Scientist: Which surface of the target does the binder cover?

Colleague: Mostly beta strands and adjoining loops of the bacterial ATP synthase epsilon chain, where a hydrophobic patch lies among charged side chains. All structures and binding effects here are computed, not measured.

Scientist: The target sequence is MSKKITLDIVTQEKRLLTAEVQQITVDTVSGEITILPNHIPLVTRLKEGVLSYVTQSGEVEVVAVFGGFLELDEAGMCSVLADSAVRAEDIDLAKVERAKAEALAALEDKEREKEYALAEAALRQAAISLKASEKRNRHRT

The starting nanobody is DVQLVESGGGLVQPGGSLRLSCAASESISSLGPMAWYRQGPGEQRELVAVIFSLGGTYYADSVKGRFTISRDNAKNMVYLLMSNLRPEDTAVYYCNRLLYEPWGQGTQVTVSS

Modelled complex:
């Protein structure tokens, strides 16, 4: 009896997607992992990065994930609870570039030192969003 | 459809404790992660705690250290033990499968002196 993989991605506010998939590749705190059918059960923390999956038709889809948890159970249900997430196709690149520029400006200003932690977080999120968009575009060409 | 029924809410004084219960119409061992959410007056529904089928837990920062989520797969129950309750914890509490519709009726928790 073969197992199926069902990917279910939720944030604290919404269900981002549910899909049957051929494989999932995701950044965890212990490194990047790839989940295939019949993978053993696991629970892991996710770091900020990209999650990609291969659809049943063979297309690659990409999601920017900004931390959270992943559980794969014995039935092949892969549940992702993301702190925040966005599908690569929904990323507003102009908004991301503006957020990147503002974060960089804050980090270069000695009088805005109280804002540095927030600016560093914003810069990391922008970098992940750009990476997700670029990864999706490479697989779509 | 899986039906989830919340109970155990009530009126409690600040510093008090309550245990919420969630009864499932199907085996929760096959439902994946289970969660508690809450919605205060005029507020959006927020995630409070998650328990994964393999036993890991997650808590919102506002309740960490005060609330404990647990599951009993044999009884098809999910619990939320709430300790050291504060007026800010006043809300309708919902049990759910990570934002899966439909939502239940919830159970009201009111913390006031």
């Amino acid at each position: 009896m073969s197992k199926k993989i069902t990917l279910d991605i939720v944030t604290q506010e919404k269900r981002l997607l549910t899909a049957e998939v051929q494989q999932i590749t995701v950044d965890t705190v212990s490194g990047e992992i790839t989940i295939l059918p019949n993978h053993i059960p696991l629970v892991t923390r996710l770091k900020e990065g990209v999650l990609s999956y291969v659809t049943q038709s063979g297309e690659v889809e990409v999601v920017a994930v900004f931390g959270g948890f992943l559980e794969l159970d014995e039935a092949g249900m892969c549940s992702v609870l993301a702190d925040s997430a966005v599908r690569a196709e929904d990323i507003d690149l102009a908004k991301v570039e503006r957020a990147k520029a503002e974060a960089l400006a804050a980090l270069e200003d000695k009088e805005r030192e109280k804002e540095y932690a927030l600016a560093e977080a914003a810069l990391r999120q922008a970098a992940i969003s750009l990476k997700a968009s670029e990864k999706r575009n490479r697989h779509r060409t | 459809d899986v039906q989830l029924v919340e109970s155990g809410g009530g009126l409690v004084q600040p510093g008090g404790s309550l245990r919420l219960s969630c009864a499932a119409s199907e085996s929760i061992s096959s439902l994946g992660p289970m969660a508690w959410y809450r919605q205060g007056p005029g507020e959006q529904r927020e995630l409070v705690a998650v328990i994964f089928s393999l036993g890991g837990t997650y808590y919102a920062d506002s309740v960490k250290g005060r609330f404990t989520i647990s599951r009993d797969n044999a009884k098809n129950m999910v619990y939320l033990l709430m300790s050291n309750l504060r007026p800010e914890d006043t809300a309708v509490y919902y049990c759910n499968r990570l934002l899966y519709e439909p939502w239940g009726q919830g159970t009201q928790v009111t913390v006031s002196s």

Numbering is sequential along each chain, with no antibody scheme. What does serine in place of the binder's Pro33, in CDR1, do?

Colleague: The modelled interface deteriorates sharply. Proline rests against the target's Ser79, whereas the variant has no reliable pose. The ring may supply both a snug fit and a rigid backbone.

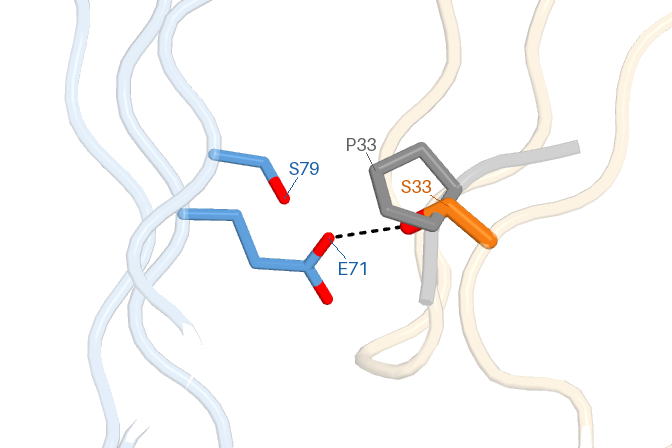
Serine in place of Pro33 near Glu71 and Ser79, with the old side chain gray, the new one orange and target residues blue. Here and below, any dashes link polar atoms that lie close in one sampled model; the text follows the consensus of the predictions, so the two can differ.

Scientist: And lysine in place of Pro33?

Colleague: That is predicted to diminish binding, and the nanobody's placement is uncertain. A long, flexible, charged chain seems a poor substitute for the compact ring against the target's Ser79.

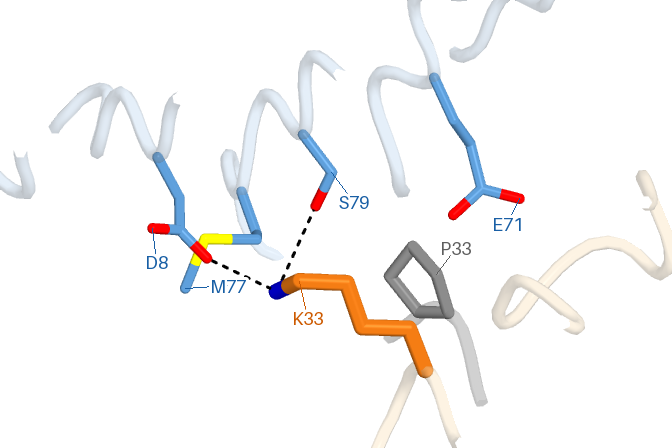
Lysine in place of Pro33, with the target's Asp8, Glu71, Met77 and Ser79.

Scientist: What about leucine in place of Phe52 in CDR2, with phenylalanine in place of Leu99 in CDR3?

Colleague: The pair is predicted to diminish binding greatly. Phe52 lies against the target's Phe69, Glu71 and Leu81, and Leu99 against its Glu13 and Lys14. No dependable pose emerges, and neither replacement can be blamed alone.

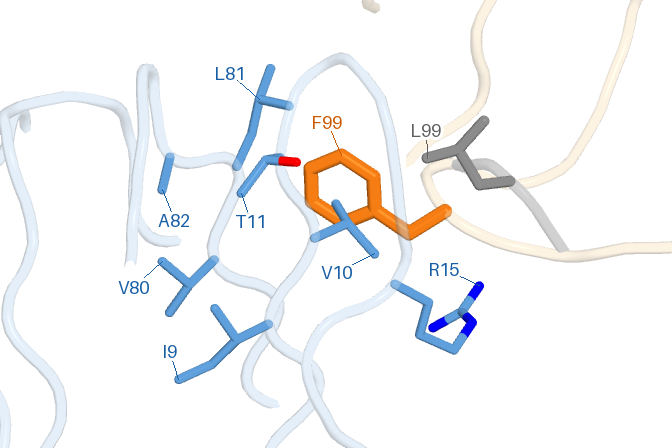
Phenylalanine in place of Leu99, overlaid on the earlier design's pose, near the target's Val10, Thr11 and Arg15.

Scientist: Tyrosine in place of Leu54, in CDR2?

Colleague: The modelled interface deteriorates badly. Leucine nestles among the target's Pro41, Leu42, Val43 and Glu71, and its backbone hydrogen-bonds to Glu71. The variant finds no convincing position, perhaps because tyrosine is too large for that mostly hydrophobic site.

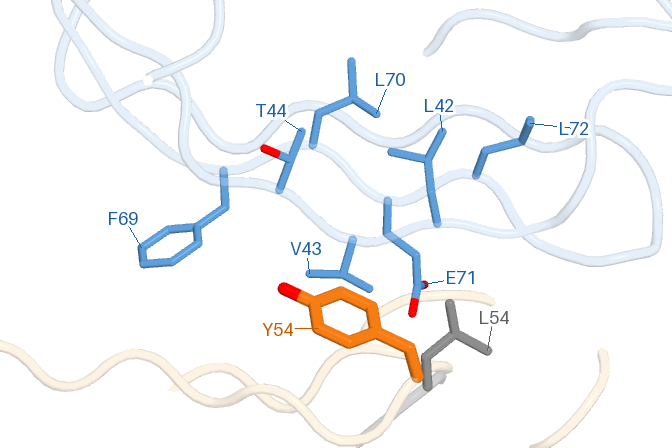
Tyrosine in place of Leu54, overlaid on the earlier design's pose, near the target's Leu42, Val43 and Glu71.

Scientist: Suppose we have alanine in place of Pro33 and asparagine in place of Tyr58, in CDR2.

Colleague: Together they are predicted to diminish binding severely, leaving the pose unresolved. Besides proline's contact, this gives up a tyrosine that covers the target's Phe69 and Leu81 and hydrogen-bonds to its Gln12. Polar asparagine may cover that patch poorly, though either replacement could be responsible.

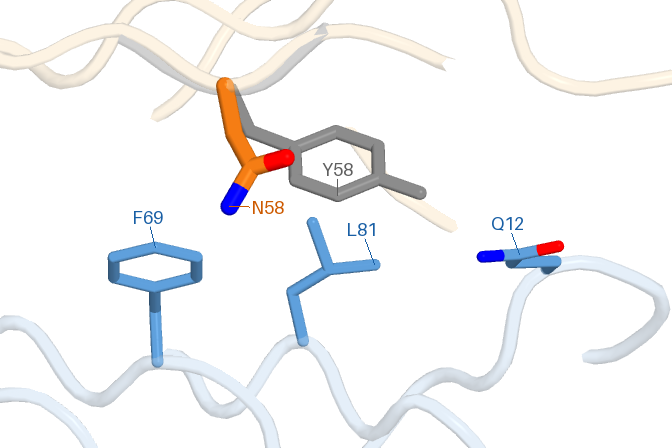
Asparagine in place of Tyr58, overlaid on the earlier design's pose, with the target's Gln12, Phe69 and Leu81.

Scientist: How about lysine in place of Ser53, also in CDR2, and glycine in place of Tyr58?

Colleague: The modelled interface deteriorates. Ser53 hydrogen-bonds to the target's Glu71 through both backbone and hydroxyl. Lysine could in principle pair with that acid, but no trustworthy pose supports this. Glycine also removes the side chain covering the target's Phe69 and Leu81, so the cause is ambiguous.

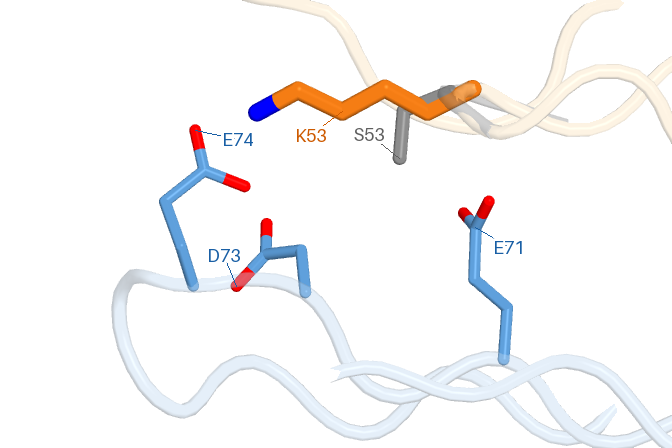
Lysine in place of Ser53, with the target's Glu71, Asp73 and Glu74.

Scientist: Isoleucine in place of Phe52, by itself?

Colleague: It is predicted to diminish binding steeply, with no settled pose. Hydrophobicity alone seems insufficient here: a branched chain probably cannot reproduce the flat ring's fit against the target's Phe69, Glu71 and Leu81.

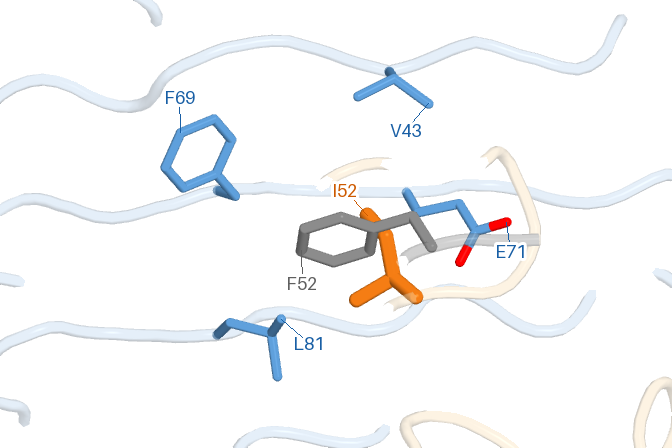
Isoleucine in place of Phe52, with the target's Val43, Phe69, Glu71 and Leu81.

Scientist: In CDR3, what happens with arginine in place of both Leu99 and Tyr100?

Colleague: The modelled interface improves, and this becomes the working design. Arg99 keeps leucine's contacts with the target's Glu13 and Lys14, reaches Val10 and hydrogen-bonds to the backbone of Gln12. Arg100 lies against the target's Arg15, as tyrosine did, and adds a salt bridge to Asp8. The new polar bonds plausibly outweigh repulsion from Arg15, but the credit belongs to the pair.

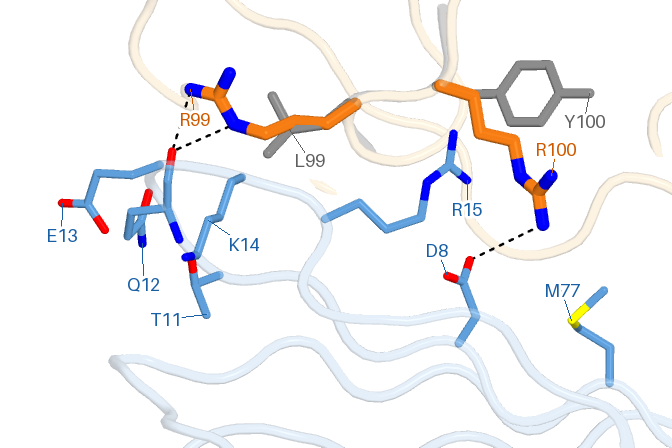
Arginine in place of Leu99 and Tyr100, near the target's Asp8, Gln12, Glu13, Lys14 and Arg15.

Scientist: From there, arginine in place of Leu54?

Colleague: The modelled interface deteriorates markedly, and the pose is uncertain. Like tyrosine, arginine is larger and more polar than leucine, which may explain why neither suits the site by the target's Pro41, Leu42 and Val43.

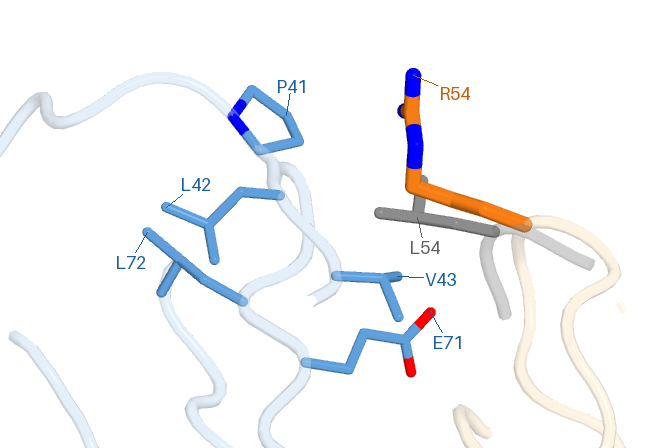
Arginine in place of Leu54, near the target's Pro41, Leu42, Val43 and Glu71.

Scientist: Lysine in place of Ser53, now with tyrosine in place of Leu98 in CDR3?

Colleague: That combination is predicted to diminish binding drastically. Serine's hydroxyl bond to the target's Glu71 goes, and a bulky ring replaces the leucine against its Val10. Without a credible pose or either replacement alone, the cause stays open.

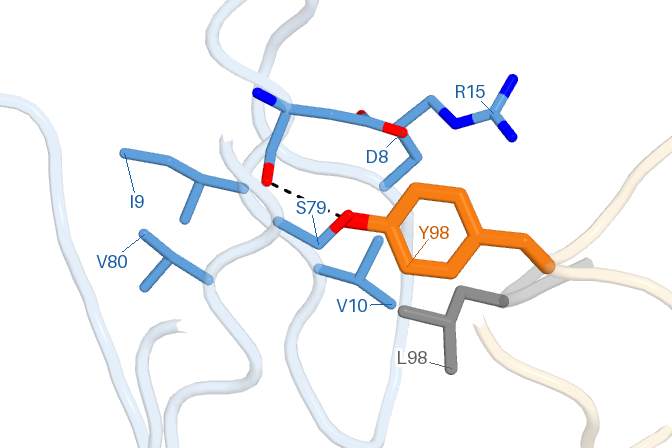
Tyrosine in place of Leu98, near the target's Asp8, Val10 and Arg15.

Scientist: Take tyrosine in place of Phe52 with glutamine in place of Arg100.

Colleague: The modelled interface deteriorates heavily, and no clear placement results. Tyrosine adds a hydroxyl to the ring that sits by the target's Phe69 and Leu81, while neutral glutamine cannot form the salt bridge to its Asp8. Either could matter.

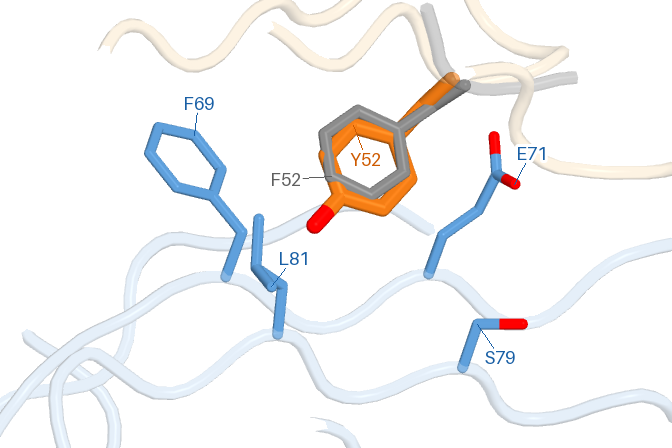
Tyrosine in place of Phe52, with the target's Phe69, Glu71, Ser79 and Leu81.

Scientist: And valine in place of Tyr58?

Colleague: This is predicted to boost binding, and it joins the working design. Valine still touches the target's Phe69 and Leu81 but loses the hydrogen bond to Gln12. Apparently that bond is dispensable and a compact hydrophobic group suffices, though the contacts alone don't explain the gain.

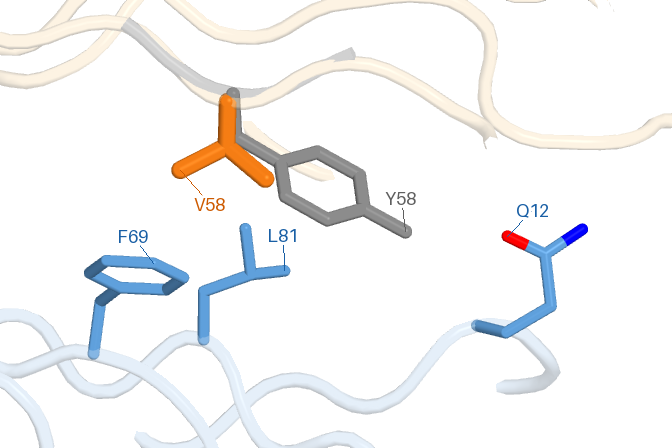
Valine in place of Tyr58, with the target's Gln12, Phe69 and Leu81.

Scientist: What of glycine in place of Ser53 plus aspartate in place of Arg99?

Colleague: The modelled interface deteriorates a great deal. Glycine keeps only the backbone bond to the target's Glu71. Aspartate bonds to the backbone of the target's Arg15, but gives up arginine's packing on Val10, Glu13 and Lys14 and its bonds to the Gln12 and Glu13 backbone. The binder's Phe52 also loses touch with Leu81, suggesting that the combined disturbance spreads.

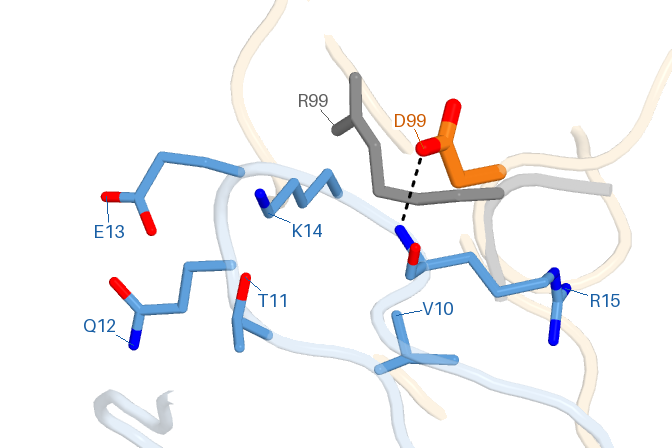
Aspartate in place of Arg99, with the target's Val10 through Arg15.

Scientist: Alanine in place of Pro33, this time alone?

Colleague: It is predicted to diminish binding strongly, with no firm pose. Since serine, lysine and alanine all fall short, the ring's shape or backbone restraint probably matters more than its modest contact with the target's Ser79 suggests.

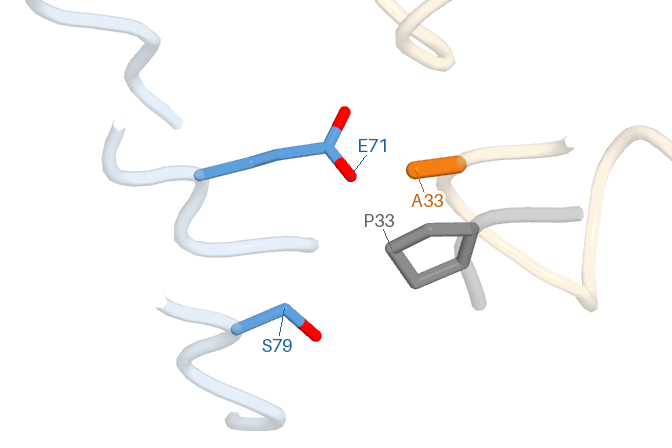
Alanine in place of Pro33, with the target's Glu71 and Ser79.

Scientist: And threonine in place of Ser53 with alanine in place of Gly56, both in CDR2?

Colleague: The modelled interface improves, so both enter the working design. Threonine preserves the backbone and hydroxyl bonds to the target's Glu71 and adds contact with Asp73. Alanine just grazes the target's Val43, where glycine had no consistent contact. The added methyl groups may fill space or steady the loop, but their contributions can't be separated.

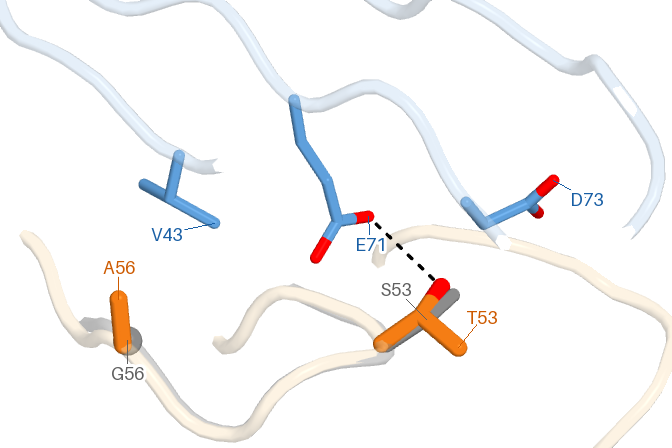
Threonine in place of Ser53 and alanine in place of Gly56, with the target's Val43, Glu71 and Asp73.

Scientist: Which design comes out best overall?

Colleague: The one carrying Thr53, Ala56, Val58, Arg99 and Arg100. Its interface is confidently modelled, and it is predicted to bind far better than the starting nanobody.

Its sequence is DVQLVESGGGLVQPGGSLRLSCAASESISSLGPMAWYRQGPGEQRELVAVIFTLGATVYADSVKGRFTISRDNAKNMVYLLMSNLRPEDTAVYYCNRLRREPWGQGTQVTVSS

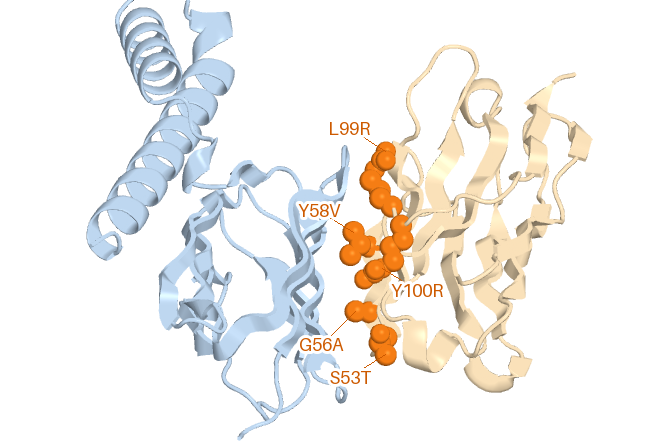
The whole final complex, with the target pale blue, the binder pale orange and side chains differing from the start as orange spheres.

Scientist: So what does this target want from a binder?

Colleague: The predictions favor hydrophobic cover for the target's Phe69 and Leu81, from the binder's flat Phe52 and compact Val58, with Leu47 and Val50 also on Leu81. They favor proline at binder position 33, a small hydroxyl side chain at 53 bonding to the target's Glu71, and leucine at 54 beside its Pro41 to Val43. In CDR3, they favor Leu98 against the target's Val10 and the arginine pair at 99 and 100, reaching its Gln12 backbone and Asp8.

They argue against replacing Pro33, putting isoleucine at 52 or placing large polar residues at 54. Lysine or glycine at 53, asparagine or glycine at 58, and loss of either new arginine also look unfavorable, but that evidence comes only from paired replacements.